# A minibinder for methionine–tRNA ligase subunit beta

Our target is the beta subunit of methionine–tRNA ligase from Lactobacillales, possibly just one domain of it. The site is a patch of strands and loops mixing charged residues with methionines.

Target sequence: GLTVVAKGTPIFPRLDMDEEIAYIQAQMGGSSAISQEEEKEWDPADVELKNKKAAIKFEDFDKVEIRVAEVKEVAKVEGSDKLLKFRLDAGDGQDRQILSGIAKYYPNEQELVGKKVQIVANLKPRKMMGLLSQGMILSAEHGDNLTLLTVDPSVPNGSQIG

Starting binder, 74 residues: SRLRRLLRRMLRALARLGFSELVEDYEQYLEGPSRYGGEDPEEDAKNYINYFLMFFEENPEEFERFIEELRREQ

Predicted complex (target, then binder):
């Protein structure tokens, strides 16, 4: 049979300012320098929120079950160059399986074994390429890249997130 | 594209031959979130064509019926 091995995948700013005149003005009660410093105070009411989706209520978010899960095994899916198959301990008493289309971002997928990740646990299970997927692993997209969201190893498997 | 057209022909042939579980597998894949690899229709077509061919490698008696049906779909 055809064995398609779809298998697979690398800064700090600083600022300074000039103080000779500002210091003298502050010592002699030069109100101009003091006024400038007071004008820079952060006020959350001034923040423009640039949300990309409509607002929701807490009860909408509360419908989503998010858990800590430990990656027990990872494998490439035969015939697919996109899918990784994860076996996870999410605190169910039995491991669960989740498929994720992130293979190109983790060419050495074995590095994920033992890490703790965040999953949406209560998605309706579905099949993908004949394999059952029982949730979704959360990730962050940034530019043309993707990074799985991890959890500190001390947090028990199955712990609720949110 | 040629892969998407081939996939559609394969899906029709699979449906006529009674392989509804393979057709449903594809349909469920399309309904998933984008993180399930549904963001690129050309790549999805390639992957599902491969999956169906792998199925027939394991079921060679069905392969001849599939090829005959696929020819009728031309």
């Amino acid at each position: 049979g055809l064995t398609v091995v779809a298998k697979g995948t690398p800064i700090f700013p600083r600022l300074d300012m000039d103080e000779e005149i500002a210091y003298i003005q502050a010592q002699m009660g030069g109100s101009s320098a003091i006024s400038q410093e007071e004008e820079k105070e952060w006020d959350p009411a001034d923040v423009e929120l640039k949300n990309k989706k409509a607002a929701i209520k807490f009860e909408d978010f509360d419908k989503v079950e998010i858990r800590v899960a430990e990656v027990k095994e990872v494998a490439k899916v035969e015939g697919s160059d996109k899918l990784l198959k994860f076996r996870l301990d999410a605190g169910d008493g039995q491991d669960r399986q989740i498929l994720s289309g992130i293979a190109k971002y983790y060419p050495n997928e074995q590095e994920l074994v033992g890490k703790k990740v965040q999953i949406v646990a209560n998605l309706k299970p579905r099949k993908m390429m004949g394999l059952l997927s029982q949730g979704m692993i959360l990730s962050a997209e940034h530019g043309d890249n993707l990074t799985l969201l991890t959890v500190d190893p001390s947090v028990p498997n199955g712990s609720q997130i949110g | 594209s040629r892969l998407r057209r081939l996939l559609r022909r394969m899906l029709r042939a699979l449906a006529r031959l009674g392989f509804s579980e393979l057709v449903e597998d594809y349909e469920q894949y399309l309904e998933g979130p984008s993180r399930y690899g549904g963001e690129d229709p050309e790549e999805d077509a390639k992957n599902y064509i491969n999956y169906f061919l792998m199925f027939f490698e394991e079921n060679p008696e069905e392969f001849e019926r599939f090829i005959e049906e696929l020819r009728r779909e031309q």

Every structure and binding effect here is computed rather than measured. The starting binder, our first lead, has no reliable modelled pose.

## Helices 2 and 3 and the loop between them

Q: Can a mutant with G to Y at position 32 and N to A at position 47 out-bind the starting binder?

A: Yes, it is predicted to, and a pose emerges. Y32 in helix 2 rests against target M136, while A47 in helix 3 grazes target G79 and M129. Both suit a methionine-rich surface, though we cannot separate their effects. This mutant becomes the current lead.

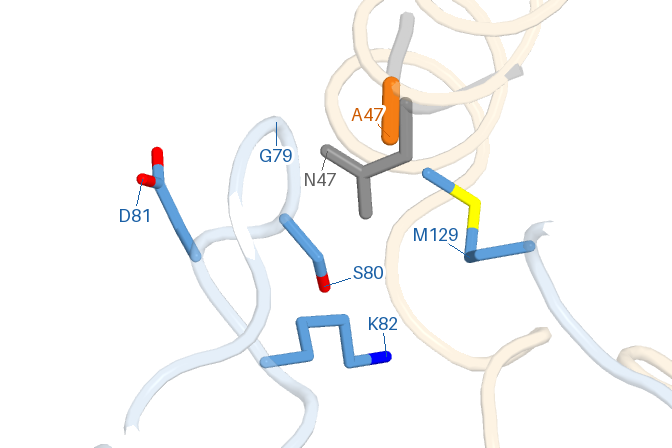
N to A at position 47 near target G79 and M129, with the old side chain gray, the new one orange and target residues blue. In every panel, a dashed line is a polar contact in that particular model; some don't hold up in repeat predictions, and the text doesn't count them.

Q: Does binding survive D to N at position 40 with Y to G at position 51?

A: No, it is predicted to weaken sharply, with no reliable pose. Loop residue D40 only brushes target K82, but Y51 in helix 3 covers target M129 and G130 and hydrogen-bonds to the G130 backbone. Losing that ring is the likelier cause.

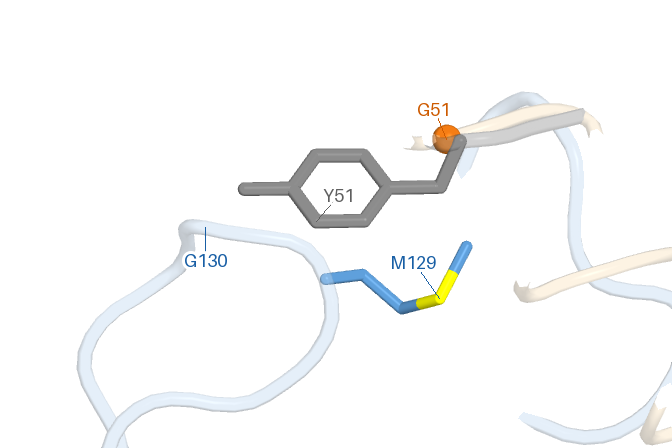
Y to G at position 51, overlaid on the earlier pose beside target M129 and G130.

Q: What is the binding outcome of E to D at position 31 with Y to I at position 48?

A: A large predicted reduction, leaving no dependable pose. In the current lead, E31 forms a salt bridge with target R126, and Y48 lies against target M129, hydrogen-bonding to its backbone. Aspartate has less reach and isoleucine has no hydroxyl, so either could be responsible.

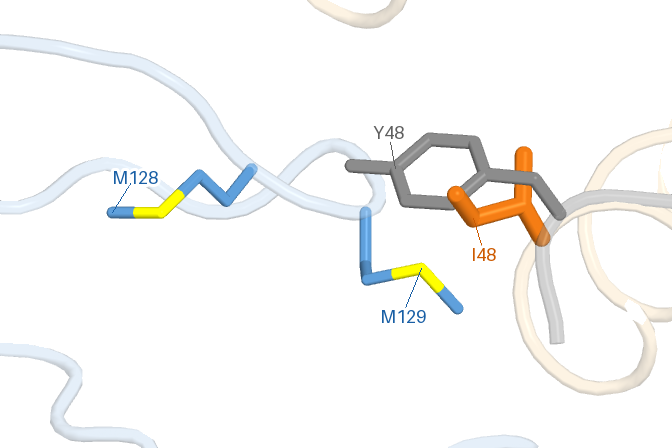
Y to I at position 48, overlaid on the earlier pose beside target M128 and M129.

Q: With E to D at position 39, does the binder hold on any differently?

A: Yes, it loses some hold in the model. This loop residue trades an unfavorable approach to target E141 for a salt bridge with target K82, which sounds attractive. But the pose shifts: binder R35 loses its salt bridge to E141, and Y32 leaves target M136 for R126. The losses apparently outweigh the gains.

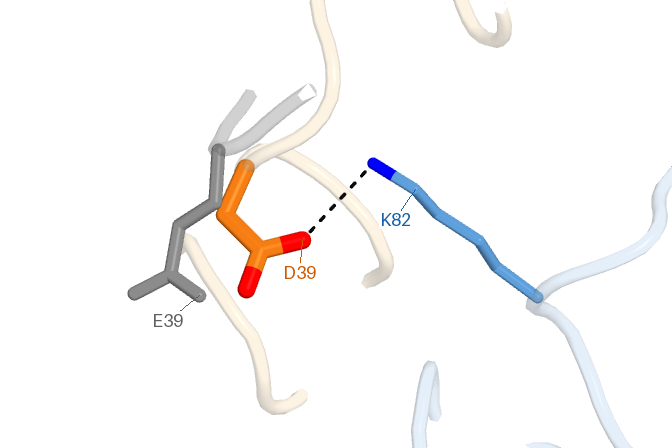
E to D at position 39, with target K82.

## Helix 2 and its neighbors along the target's strands

Q: Is Q to N at position 28 expected to enhance or reduce affinity?

A: Expected to enhance it. The shorter amide keeps the packing against target R126 and the hydrogen bond to the target's K127 backbone, and adds a hydrogen bond to R126. The pose also shifts, taking binder E39 away from target E141. Both effects may help, and we carry N28 forward.

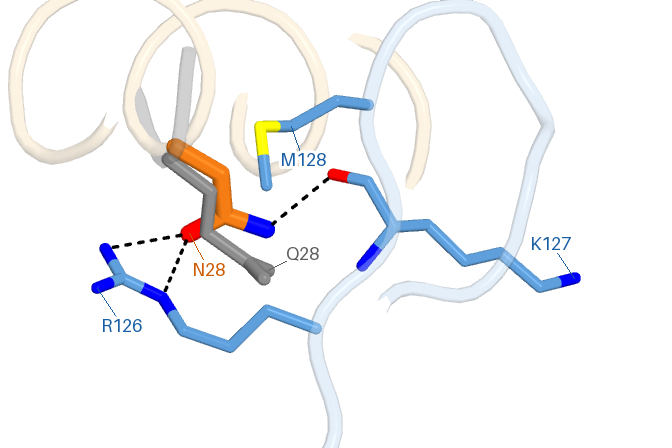
Q to N at position 28 near target R126 and K127, with the old binder overlaid on the new pose.

Q: Can E to R at position 39 out-bind the current lead?

A: No, it is predicted to fall short. Either side chain merely skims target K82, so the contacts do not explain the loss.

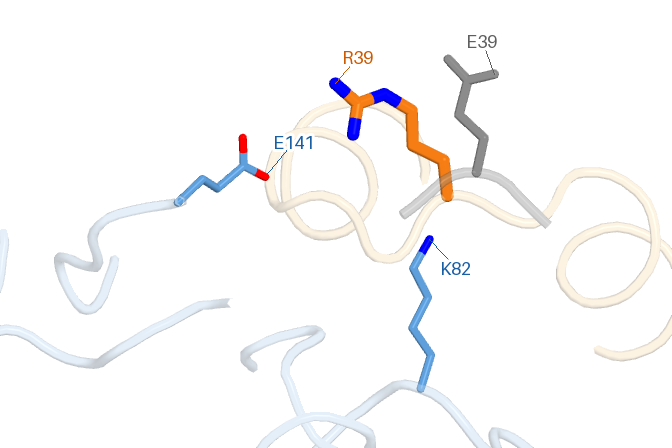
E to R at position 39, with target K82 and E141.

Q: Does binding survive D to W at position 25, R to K at 35, G to W at 38 and Y to N at 51?

A: No, predicted binding falls steeply and no clear pose remains. D25 in helix 2 normally hydrogen-bonds to the backbone of target M129 and G130, which tryptophan is unlikely to reproduce. Y51's ring goes too, while R35, against target E141, and G38, near target K82, also change. We cannot single out a culprit.

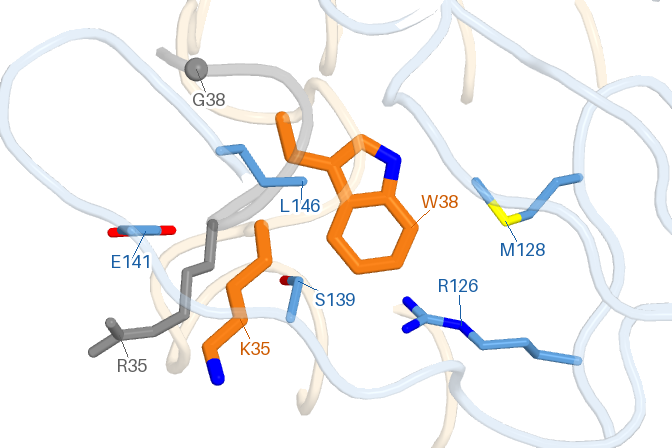
R to K at position 35 and G to W at 38, with target R126, M128 and E141.

Q: What is the binding outcome of Y to F at position 36?

A: A predicted reduction. The pose shifts, and this helix 2 ring moves from target M136 to M128. The missing hydroxyl has no steady hydrogen bond in the current lead, so the reason is unclear.

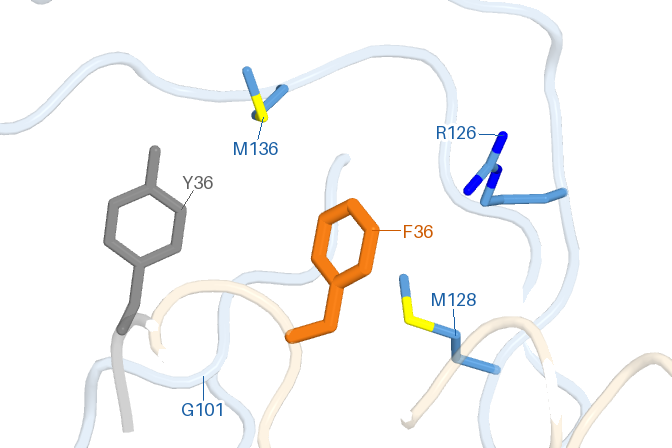
Y to F at position 36 near target M128 and M136, with the old binder overlaid on the new pose.

Q: With Y to D at position 36 and Y to E at 48, does the binder hold on any differently?

A: Yes, its modelled hold is far weaker, with no trustworthy pose. Acids replace the rings lying against target M136 and M129. Charge is a poor match for methionine, but we cannot tell which mutation matters more.

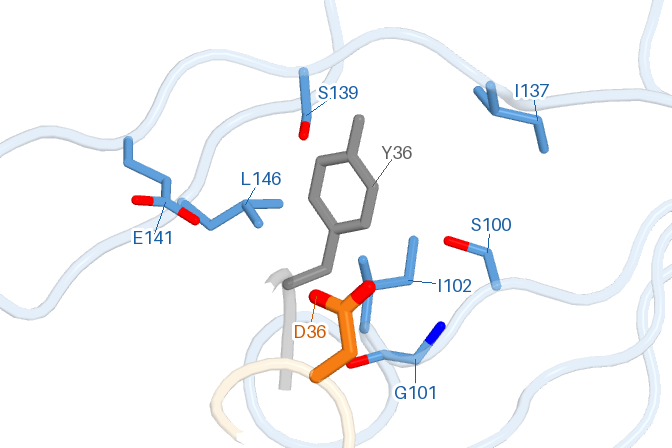
Y to D at position 36, overlaid on the earlier pose near target S100, G101 and E141.

## Helix 2 and the outer helices

Q: Is R to D at position 9 expected to enhance or reduce affinity?

A: Expected to do neither, although the pose shifts. This helix 1 position makes no lasting target contact with either charge. We keep R9.

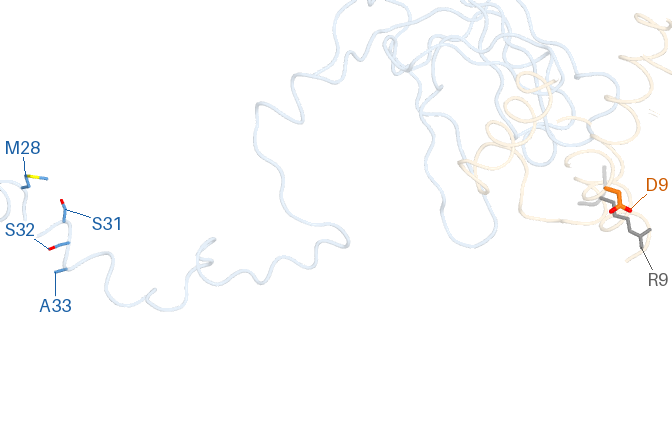
R to D at position 9, with target M28, S31, S32 and A33.

Q: Can P to F at position 33 out-bind the current lead?

A: Yes, according to the prediction. Proline makes no steady contact, whereas phenylalanine, in a different pose, nestles against target K82, L83 and G101. The ring plausibly suits the leucine and the lysine's hydrocarbon stem, and removing proline may also steady helix 2. F33 joins the current lead.

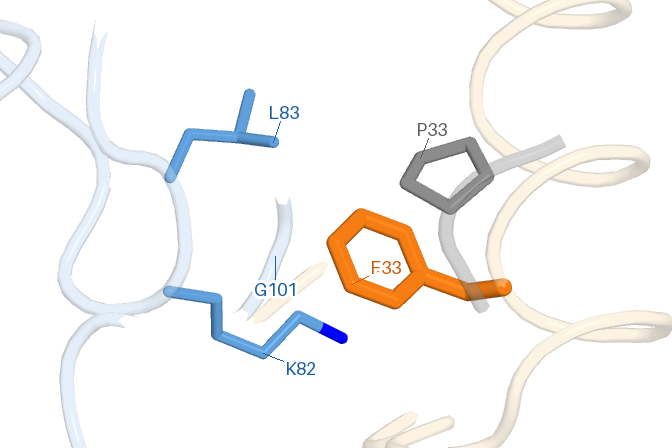
P to F at position 33 near target K82, L83 and G101, with the old binder overlaid on the new pose.

Q: Does binding survive F to Y at position 63?

A: Yes, it is predicted to stay about the same. The pose shifts, but neither ring in helix 4 steadily touches the target. We keep F63.

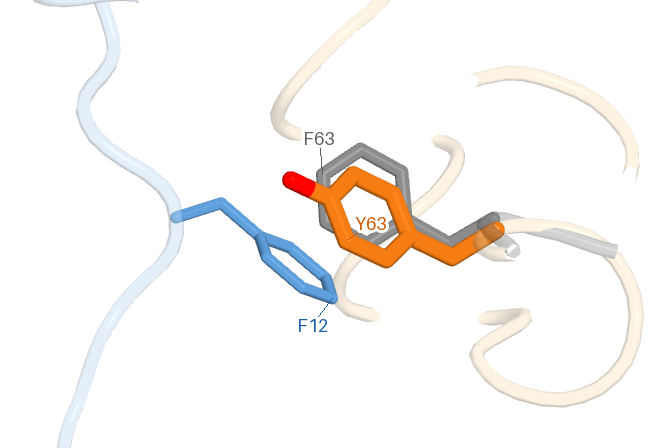
F to Y at position 63, with target F12 and the old binder overlaid on the new pose.

Q: What is the binding outcome of D to Y at position 25, F to Y at 33, R to D at 35 and Y to N at 48?

A: A large predicted reduction, without a credible pose. R35 now sits near target K53, so an acid there might seem helpful. But the mutant also alters the ring against target L83 and replaces D25 and Y48, both hydrogen-bonded to the target's M129 backbone. Those two losses are plausible, unproven causes.

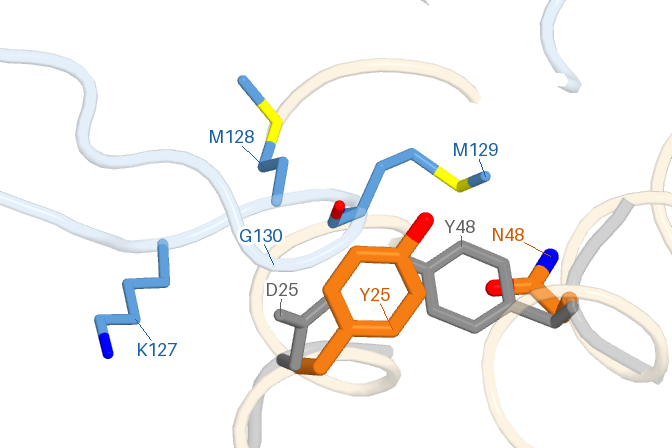
D to Y at position 25 and Y to N at 48, overlaid on the earlier pose along target K127 to G130.

## Helix 3 and the target's loops

Q: With Y to E at position 36, N to W at 50, L to F at 53 and M to R at 54, does the binder hold on any differently?

A: Yes, it is predicted to hold on better. W50 spreads over target E78, G79 and M129, where asparagine has no steady contact, and binder E43 now leans on target D81. R54 just reaches target E78, F53 makes no lasting contact, and E36 only grazes target M136 and E141, so a ring at 36 appears dispensable here. W50's broad surface may drive the gain, but it is never tested alone. All four enter the current lead.

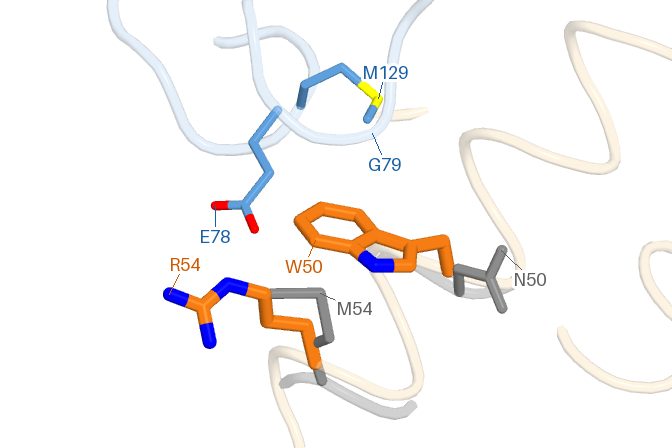
N to W at position 50 and M to R at 54, with target E78, G79 and M129.

Q: Are E to H at position 31 and A to I at 47 together expected to enhance or reduce affinity?

A: Expected to reduce it greatly. H31 loses the salt bridge to target R126. I47 touches target S80 as well as M129, but the pose shifts, costing binder G38 and E43 their hydrogen bonds to target K82 and D81. The lost charge, the added bulk or both may be responsible.

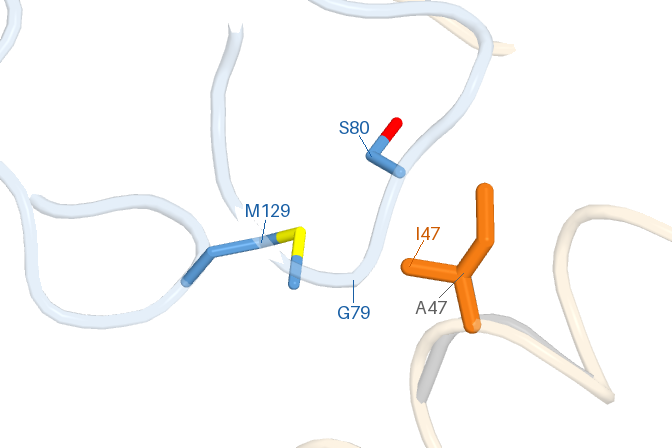
A to I at position 47 near target S80 and M129, with the old binder overlaid on the new pose.

Q: Can N to E at position 28 with E to Y at 43 out-bind the current lead?

A: No, it falls short in the model. Y43 keeps glutamate's contacts with target D81 and K82 while removing a like-charge pairing with D81. E28 gains a salt bridge to target R126 but loses the hydrogen bond to the target's K127 backbone, which may be worth more.

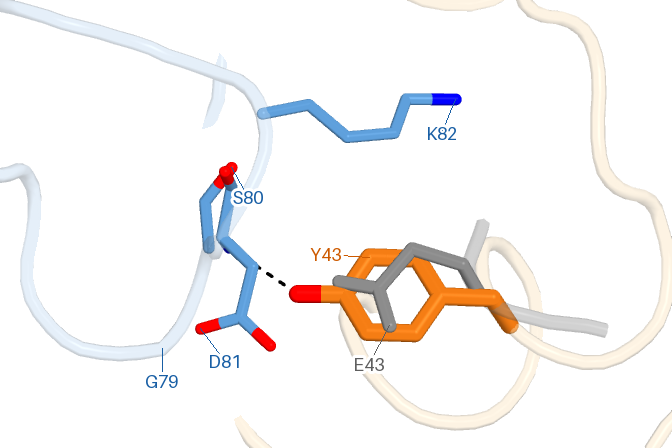
E to Y at position 43, with target G79 to K82.

Q: Does binding survive Y to F at position 48 intact?

A: No, it is predicted to weaken. The ring still meets target M129, but its hydrogen bond to that backbone is gone. Binder Y32 and F33 also lose contact with target G101, and new hydrogen bonds from binder E36 and G37 apparently fail to compensate. This single mutation suggests the hydroxyl matters.

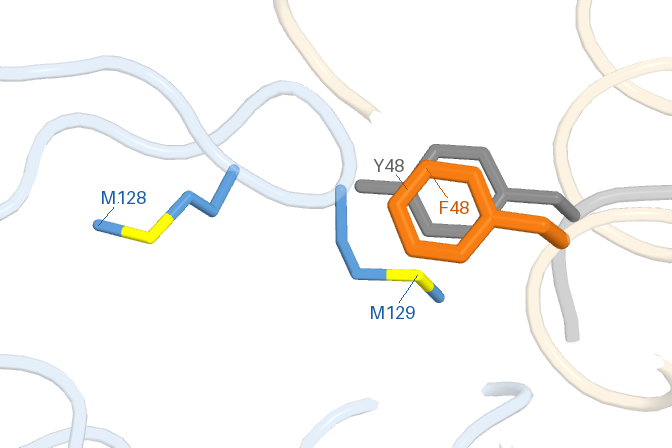
Y to F at position 48, with target M128 and M129.

## The whole interface

The best design is the current lead, carrying Y32, A47, N28, F33, E36, W50, F53 and R54. It has a confidently modelled interface and is predicted to bind far better than the start.

Final sequence: SRLRRLLRRMLRALARLGFSELVEDYENYLEYFSREGGEDPEEDAKAYIWYFFRFFEENPEEFERFIEELRREQ

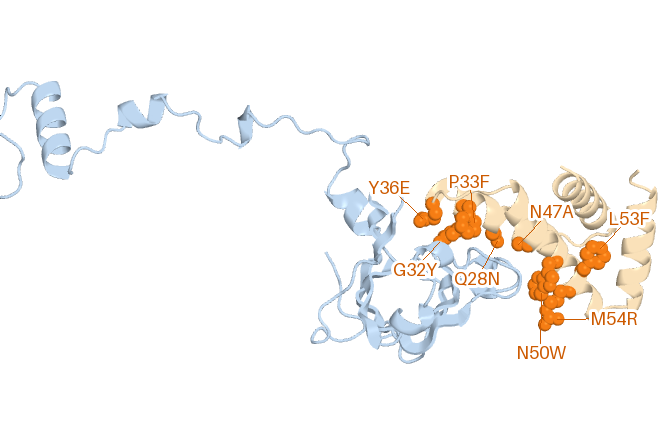
The final complex, with the target pale blue, the binder pale orange and side chains that differ from the start as orange spheres.

The predictions favor surrounding target M129 with aromatic rings at binder positions 48, 50 and 51, beside a small alanine at 47. Binder Y29, Y32 and F33 cover the neighboring patch formed by target L83, G101 and M128.

They also favor polar groups that reach the target's backbone: D25 to M129 and G130, N28 to K127, Y32 to G101, E43 to D81 and the Y48 hydroxyl to M129. Salt bridges join binder E31 to target R126 and binder D44 to target K82.

The models argue against removing the Y48 hydroxyl or putting D or R at 39. Less certainly, since these mutations come in groups, they disfavor replacing D25, E31 or Y51, or enlarging A47. A new salt bridge is no guarantee of better predicted binding when other contacts are lost along the way.